# Minibinder mutants against an Alteribacillus FMN reductase

The target is FMN reductase/FAD reductase [NAD(P)H] from Alteribacillus.

Target sequence: MKIIGLSGTIIGSKTSVAIQHILEEVKKADTSVETECIDLREYSIEFCDGREAHHYNADTRKVIEKMSYADVYIIGTPIFNASMSGALKNTLDLIPPSVFHKKVMGFVATGGSSEHYFVIENQLKTIAGYYQAYVTTNNMLIHRNSFGDNNKIIDKKTAEKMTALADELVLMGKNLTKITSP

Starting binder: HDDPEDNKKLLEIIQRQLEQARQNSGSGISLILTRQQVQRIIRVLIEQGASPEFIQKIRDLLNS

A model of the two together, with the target as the first chain:
Amino acid sequence: MKIIGLSGTIIGSKTSVAIQHILEEVKKADTSVETECIDLREYSIEFCDGREAHHYNADTRKVIEKMSYADVYIIGTPIFNASMSGALKNTLDLIPPSVFHKKVMGFVATGGSSEHYFVIENQLKTIAGYYQAYVTTNNMLIHRNSFGDNNKIIDKKTAEKMTALADELVLMGKNLTKITSP
Amino acid sequence: HDDPEDNKKLLEIIQRQLEQARQNSGSGISLILTRQQVQRIIRVLIEQGASPEFIQKIRDLLNS
């Protein structure tokens, strides 16, 4: 089983730190799970303009290809103007919706206001519903104050929620994405 | 083939998903999406050969 973390911003490091922490907890929950972090800061992703995947640059094609091989996704985004980042939305626009069909999706948002959890409930879960993906229940908003020096997670309650989300990703992936062999 | 411990944990997650959806902001769109997801979970578990007893437990949560 393969779990991909997508750090959905080109600004700052908090989202990537959160994704990496959750992927470490996934490995603790099940050492057989293959994990990969895709950090949009490392790729020159083109703006979606309706072309087929093979027409985009190498970085754009690589991200689309990597995303197609996962069974489970943990998607991270800062909250920009009461929504996901433009970088995340553009990346999702580039990926064929069928990639996410019957896959497990979890979400982590980084932001400053507890009311920003509605982005997860009203926008991210709605997009996942369009995909017919299986959305986790332990999705979370991480306040900027939960990060300490070097953006390390310093809040024990936040770390416990991240462990619960990781455990759910593994459990849902194992039980909902497996294919019966002919 | 069912893992009884995984089945127990999966039921707890589904129950929590439905409870959260019922409590969220008047429950309209969130409850609709969550119920549709649970129905899709039922379908995929049936395709994987889950026991009728386990499927009925999930249906009971959906209808509670």

All structures and outcomes here are computed, with effects on binding inferred from modelled complexes rather than measured.

## Mutant 1: p.Gln37Glu/p.Arg40Ala

With p.Gln37Glu/p.Arg40Ala, predicted affinity falls sharply from the starting design, our first reference. The mutant cannot be placed reliably. In the reference, these helix 2 residues hydrogen-bond to the backbone of a target loop, Gln37 at Val135 and Arg40 at Ala133. Neither replacement side chain normally donates hydrogen bonds, which may explain the loss.

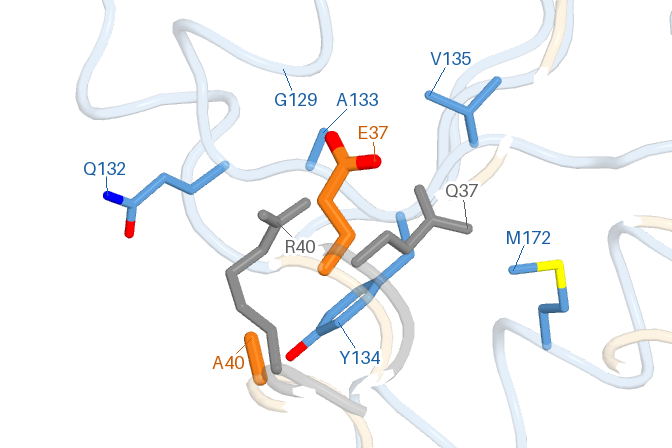
Binder p.Gln37Glu/p.Arg40Ala overlaid on the reference pose near target Gln132 to Val135, with old side chains gray, new ones orange and target residues blue. These views use one predicted model apiece and draw its polar contacts as dashes; a bond that most other predictions lack is treated as absent in the text.

## Mutant 2: p.Ser30Gln

The change p.Ser30Gln increases predicted affinity. On binder helix 2, Ser30 hydrogen-bonds to target Glu121, whereas glutamine reaches both that residue's backbone and target Thr126. Binder Gln17 also gains a bond to target Thr137. The longer side chain probably spans the gap better. This becomes the reference.

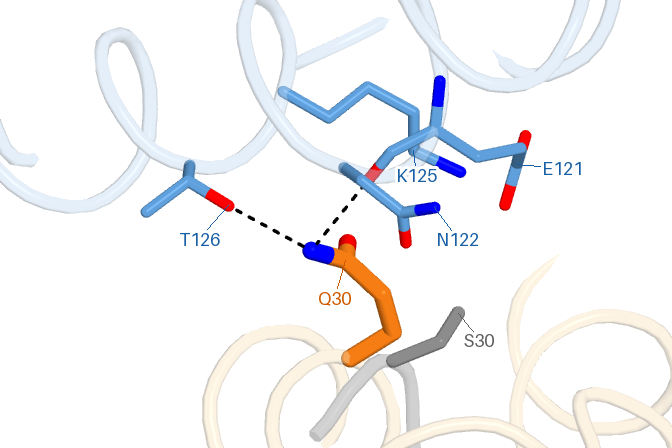
Binder p.Ser30Gln beside target Glu121 and Thr126.

## Mutant 3: p.Arg40Trp/p.Val44His

The pair p.Arg40Trp/p.Val44His is predicted to be harmful. Binder Trp40 rests against target Lys102 and Gln132 but loses arginine's bond to Ala133. Binder His44, replacing a marginal valine contact, bonds to target Asn175's backbone, while binder Gln48 stops doing so. The new contacts apparently fail to offset those lost.

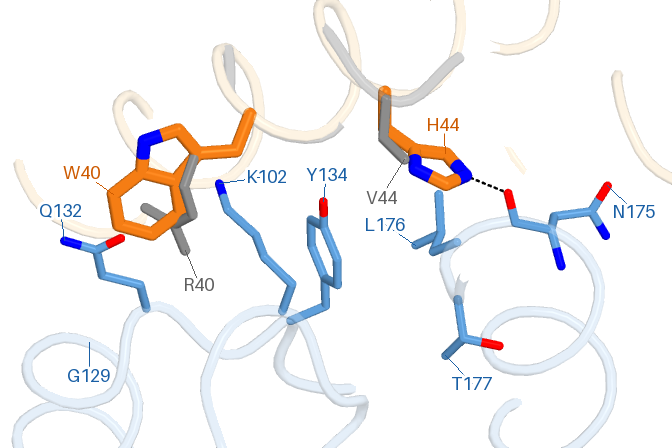
Binder p.Arg40Trp/p.Val44His with target Lys102, Gln132 and Asn175.

## Mutant 4: p.Lys9Met/p.Gln20Ser/p.Gln30Arg

Combining p.Lys9Met/p.Gln20Ser/p.Gln30Arg brings a large predicted loss. No dependable complex emerges. In the reference, binder Lys9 contacts target Leu171, and binder Gln20 only grazes the surface. Arginine at 30 replaces a hydrogen-bonding glutamine and could be repelled by target Lys125, though no change is isolated.

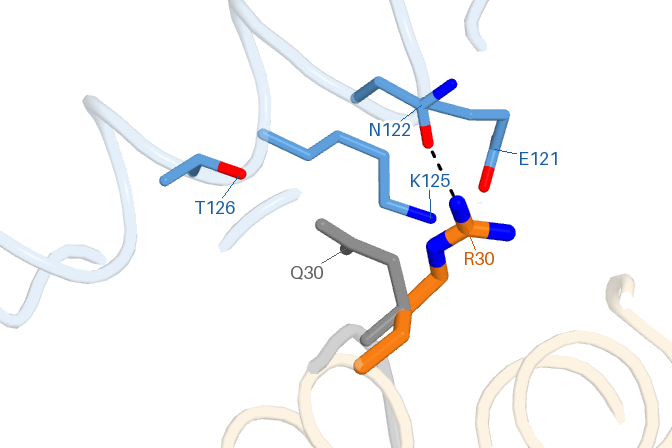
Binder p.Gln30Arg near target Glu121, Lys125 and Thr126.

## Mutant 5: p.Lys8Glu/p.Asn24Tyr/p.Gln30Ser

After p.Lys8Glu/p.Asn24Tyr/p.Gln30Ser, predicted affinity decreases. Binder position 8 makes no lasting contact either way. Tyr24, in the binder's loop, gains contacts with target Phe118, Glu121 and Asn122, but Ser30 gives up the bond to target Thr126. Undoing mutant 2's gain is a plausible cause.

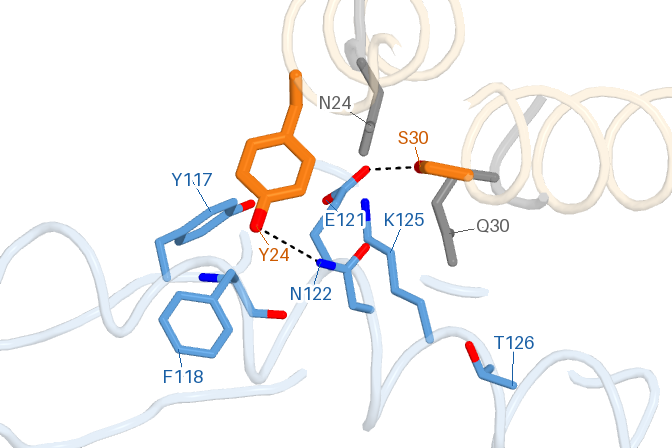
Binder p.Asn24Tyr/p.Gln30Ser with target Phe118, Glu121, Asn122 and Thr126.

## Mutant 6: p.Arg40Trp/p.Ile41Met

Carrying p.Arg40Trp/p.Ile41Met, the design is much less likely to bind, by the model. Binder Met41 keeps isoleucine's hydrophobic partners, target Tyr134 and Leu176. Binder Trp40 lies against target Lys102 and Tyr134, abandoning Gln132 and Ala133. Suspicion falls on the rigid tryptophan, shared with mutant 3.

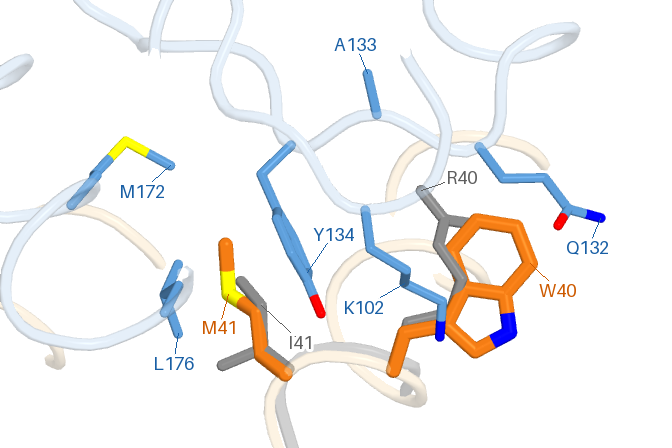
Binder p.Arg40Trp/p.Ile41Met near target Lys102, Tyr134 and Leu176.

## Mutant 7: p.Leu10Ile/p.Arg40His

For p.Leu10Ile/p.Arg40His, predicted affinity drops steeply. On binder helix 1, Ile10 meets target Leu171 and Asn175 more closely than leucine does, but Ile13 loses target Leu171. Binder His40 retains target Gln132 without the Ala133 bond. The loop may prefer arginine's reach and flexibility, although position 40 never changes alone.

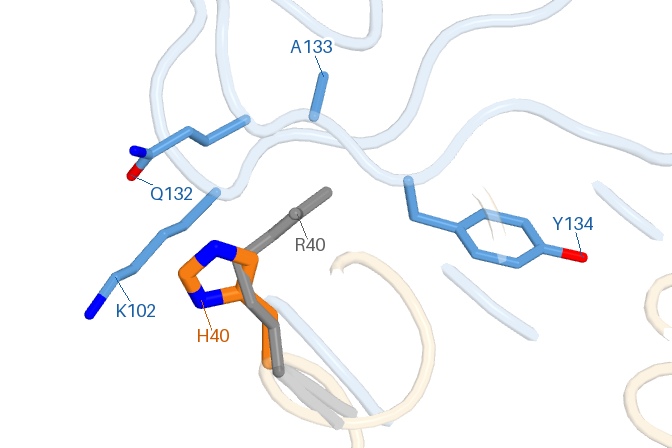
Binder p.Arg40His beside target Gln132 and Ala133.

## Mutant 8: p.Gln30Leu/p.Leu33Gln/p.Ile41Met

Together, p.Gln30Leu/p.Leu33Gln/p.Ile41Met give a predicted gain. Binder Leu30 trades hydrogen bonds for contact with target Lys125, whose long carbon chain can accommodate leucine. Where Leu33 only skims the target, binder Gln33 bonds to target Thr126's backbone and covers Gly129. Binder Met41 keeps isoleucine's partners, and binder Gln20 engages target Thr137.

Polar and nonpolar groups may be better placed this way round. Binder Arg40 loses its bond to target Ala133, so that bond alone cannot be essential. All three changes enter the reference.

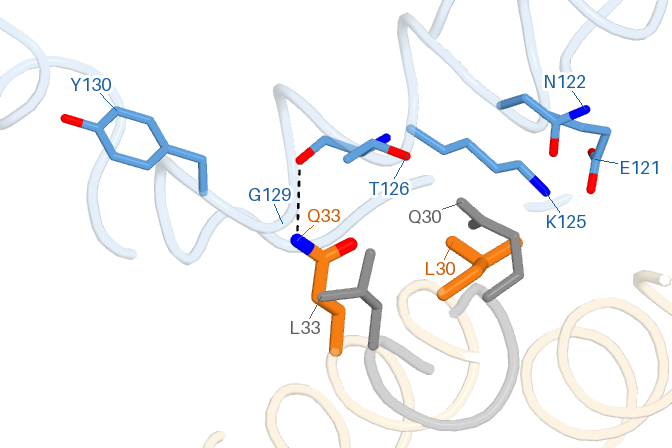
Binder p.Gln30Leu/p.Leu33Gln along target Lys125, Thr126 and Gly129.

## Mutant 9: p.Ile13Phe/p.Arg16Leu/p.Gln17Phe

The set p.Ile13Phe/p.Arg16Leu/p.Gln17Phe is predicted to be very harmful. Its position on the target is unresolved. The changes remove helix 1's hydrogen bonds from Arg16 to target Thr137 and from Gln17 to target Val135's backbone. Nonpolar side chains cannot replace these, and Phe13 may crowd isoleucine's site against target Glu168, Leu171 and Met172.

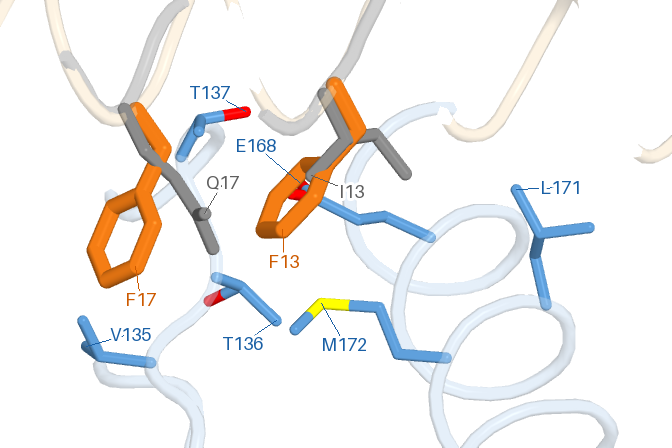
Binder p.Ile13Phe/p.Gln17Phe overlaid on the reference pose near target Val135, Thr137 and Leu171.

## Mutant 10: p.Ile29Leu/p.Val44His/p.Leu45Phe

With p.Ile29Leu/p.Val44His/p.Leu45Phe, predicted affinity rises. Binder Leu29 settles against target Thr126, which isoleucine hardly reaches. Binder His44 keeps valine's contact with target Leu176 and adds a bond to Asn175's backbone, while the larger Phe45 covers both those target residues. Binder Gln48 shifts its bonding to target Thr180.

Fuller coverage of this target helix end plausibly helps, though credit cannot be divided. This mutant becomes the reference.

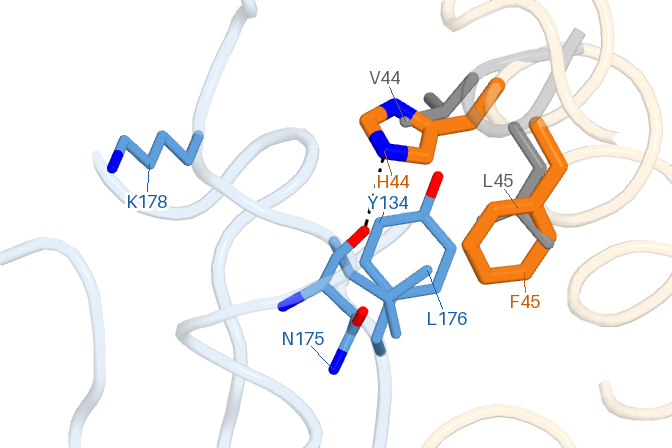
Binder p.Val44His/p.Leu45Phe against target Asn175 and Leu176.

## Mutant 11: p.Lys9Ile/p.Gln20Glu/p.Met41Glu

A large predicted loss follows p.Lys9Ile/p.Gln20Glu/p.Met41Glu. Binder Ile9 still contacts target Leu171, but binder Glu20 loses glutamine's bonds to target Lys125 and Thr137. Binder Glu41 occupies methionine's place against target Tyr134 and Leu176, where shielding a charge from water is probably costly.

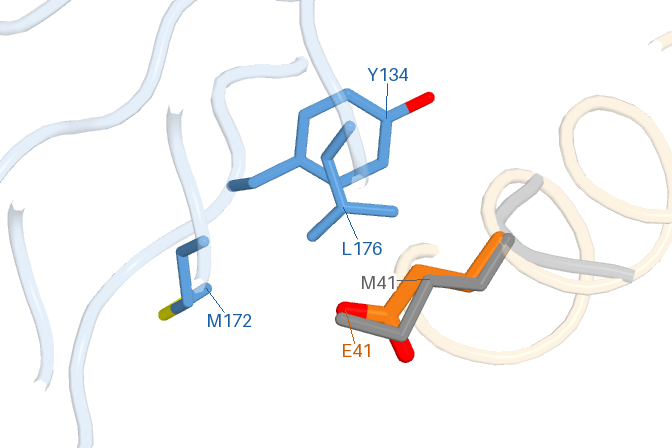
Binder p.Met41Glu beside target Tyr134 and Leu176.

## Mutant 12: p.Leu10Met/p.Ile13His/p.His44Glu

On introducing p.Leu10Met/p.Ile13His/p.His44Glu, predicted affinity decreases greatly. Binder His13 adds a hydrogen bond to target Glu168, and binder Glu44 leaves target Asn175 and Leu176 for a salt bridge with Lys102. Binder residues 6, 9 and 10 all lose target Leu171. The new polar pairings seem a poor exchange for that packing.

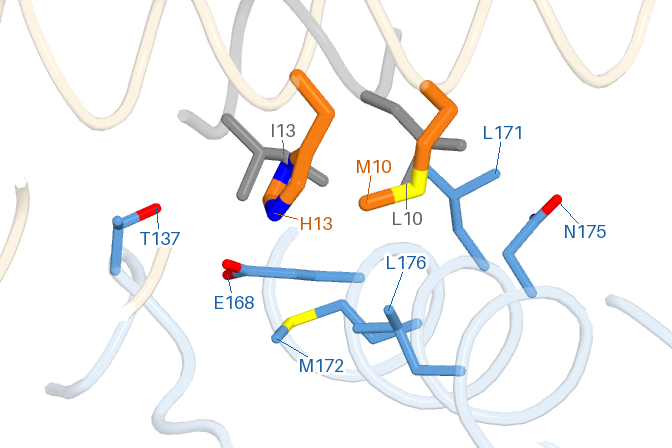
Binder p.Leu10Met/p.Ile13His near target Glu168, Leu171 and Asn175.

## Mutant 13: p.Phe45Pro/p.Gln48Trp

The p.Phe45Pro/p.Gln48Trp mutant is far less likely to bind, by the model. Binder Pro45 loses phenylalanine's contacts and may distort helix 2, since proline lacks a backbone NH. Binder Trp48 touches target Leu176 instead of bonding to Thr180, and binder His44 loses its bond to target Asn175.

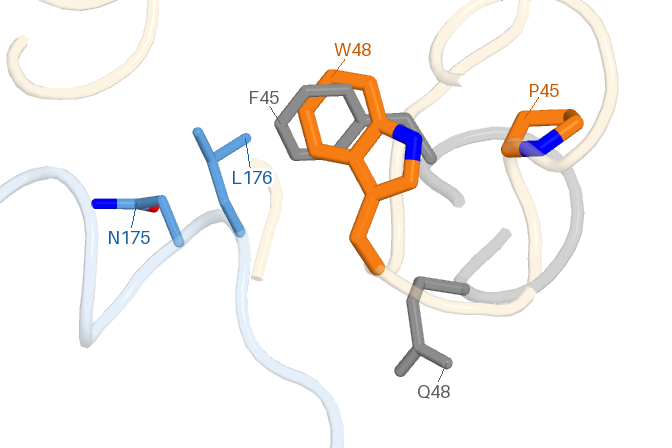
Binder p.Phe45Pro/p.Gln48Trp near target Asn175 and Leu176, with the reference overlaid on the new pose.

## Mutant 14: p.Arg16Glu/p.Gln17Glu/p.Phe45His

Under p.Arg16Glu/p.Gln17Glu/p.Phe45His, predicted affinity falls a long way. The model finds no convincing arrangement. In the reference, binder Arg16 and Gln17 bond to target Asn138 and Val135. As in mutant 9, losing their hydrogen-bond donors may be responsible, though His45 also offers target Leu176 a more polar partner.

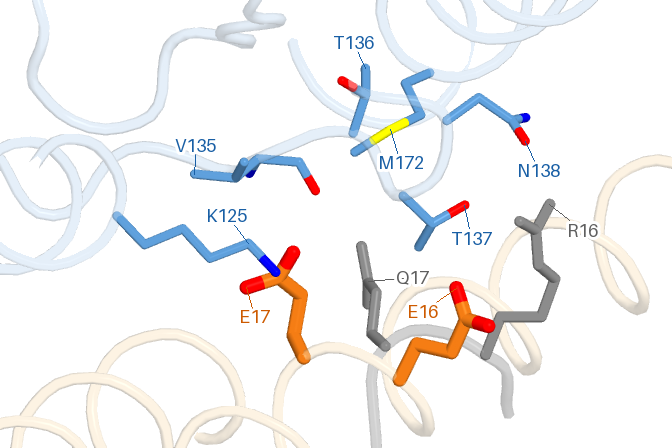
Binder p.Arg16Glu/p.Gln17Glu near target Val135, Thr137 and Asn138.

## Mutant 15: p.Ile13Val/p.Asn24Ala

The changes p.Ile13Val/p.Asn24Ala are predicted to be helpful. Binder Val13 keeps target Glu168 but loses Met172, and binder Ala24 gives up a bond to target Asn122. Binder Arg16 gains a bond to target Thr137. Smaller side chains might let helix 1 sit better, but the contacts do not clearly explain the gain. Both changes join the reference.

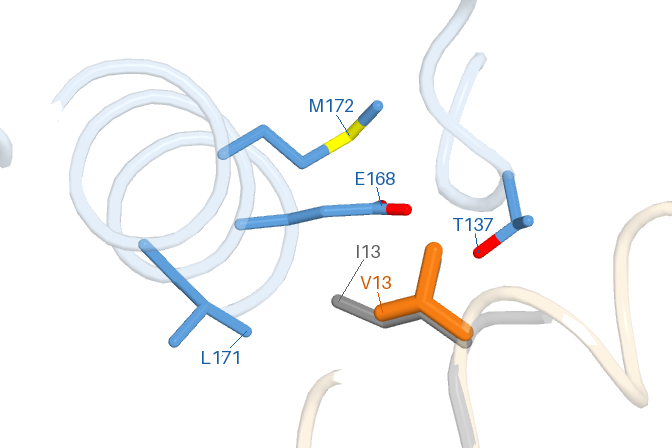
Binder p.Ile13Val near target Glu168 and Met172.

## Mutant 16: p.Ser27Asp

The change p.Ser27Asp is predicted to be harmless, with no clear gain. Neither residue at this binder loop position has a stable target contact, so the added charge probably matters little. The reference keeps serine.

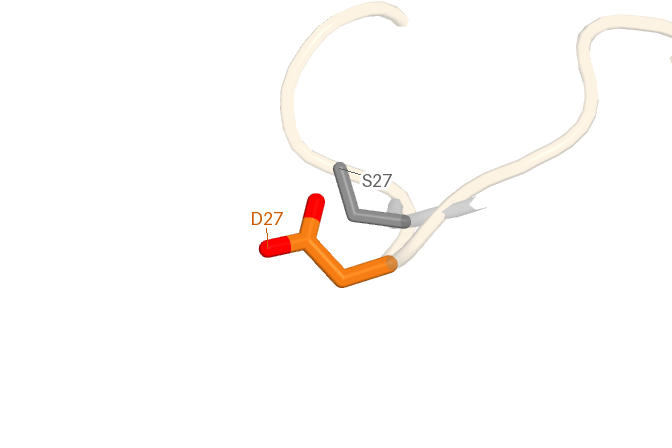
Binder p.Ser27Asp, with no target residue close enough to draw.

## Mutant 17: p.Gln37Met/p.Glu47Lys

With p.Gln37Met/p.Glu47Lys, predicted affinity is essentially unchanged. Binder Met37 keeps target Tyr134 and replaces glutamine's bond to Val135 with nonpolar contact, suggesting that packing can substitute here. Binder position 47, previously free of the target, now brings positive charge near target Lys102 without evident net cost. Neither change is kept.

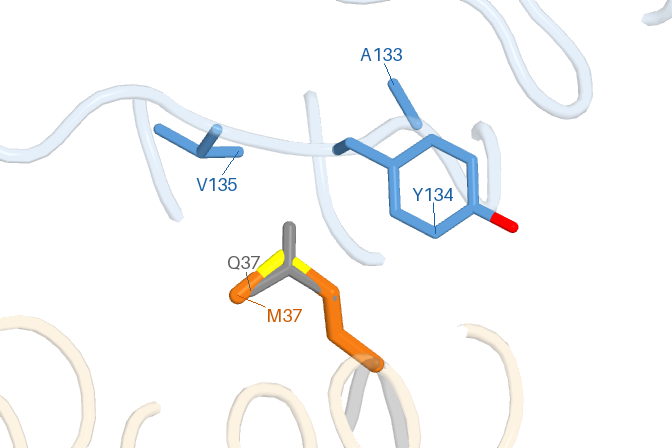
Binder p.Gln37Met against target Tyr134 and Val135.

## Mutant 18: p.Asp6Gln/p.Arg16Asn/p.His44Phe

The combination p.Asp6Gln/p.Arg16Asn/p.His44Phe produces a large predicted loss. Neutral binder Gln6 still bonds to target Asn175 but loses aspartate's salt bridge with Lys174. Binder Asn16 and Phe44 stay in contact, yet lose their bonds to target Thr137 and Asn175, respectively. Any of these missing polar interactions could contribute.

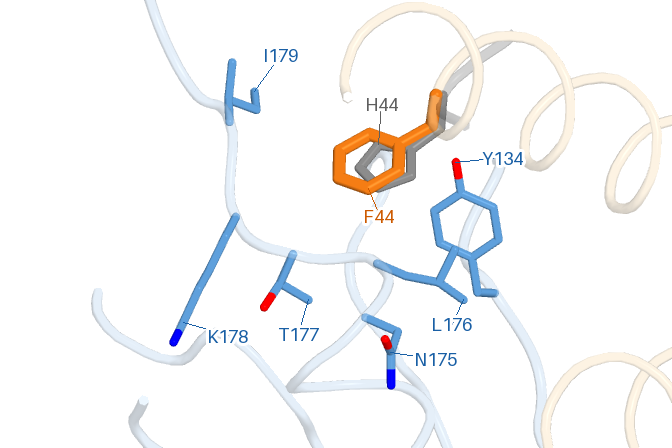
Binder p.His44Phe beside target Asn175 and Leu176.

## What the predictions favor

Mutant 15 is the best design, with a confidently modelled interface and predicted binding far better than the start. It carries p.Ile13Val/p.Asn24Ala/p.Ile29Leu/p.Ser30Leu/p.Leu33Gln/p.Ile41Met/p.Val44His/p.Leu45Phe.

Final binder: HDDPEDNKKLLEVIQRQLEQARQASGSGLLLIQTRQQVQRMIRHFIEQGASPEFIQKIRDLLNS

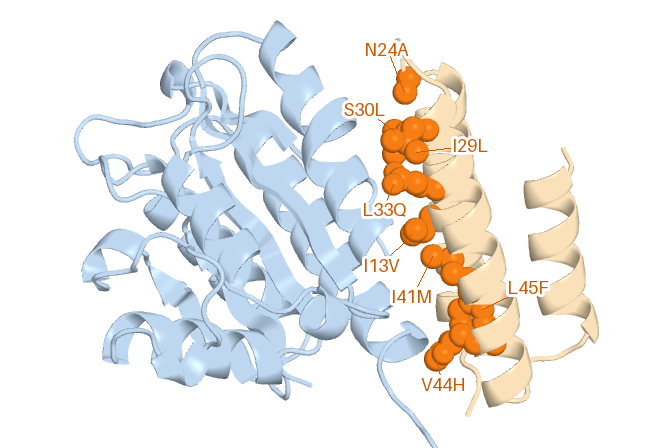
The final complex, with the target pale blue, the binder pale orange and side chains that differ from the start as orange spheres.

Most changes come in groups, so individual preferences remain inferences. On binder helix 1, the predictions favor an acid at 6 facing target Lys174, Lys9 and Leu10 against target Leu171, and a compact hydrophobic residue at 13. Binder Arg16, Gln17 and Gln20 supply long hydrogen-bond donors for the target stretch from Val135 to Thr137.

On helix 2, they favor leucines at 29 and 30 and glutamine at 33 along target Lys125 to Gly129. Position 37 accepts glutamine or methionine, and Arg40 is best retained beside target Gln132. Around target Tyr134, Asn175 and Leu176, the binder does best with hydrophobic residues at 41 and 45 and a hydrogen-bonding histidine at 44.

The predictions argue against acids at binder positions 16, 17, 20, 41 and 44, rings at 13 and 40, and proline at 45. They give no support to adding a salt bridge at the expense of existing packing and backbone hydrogen bonds.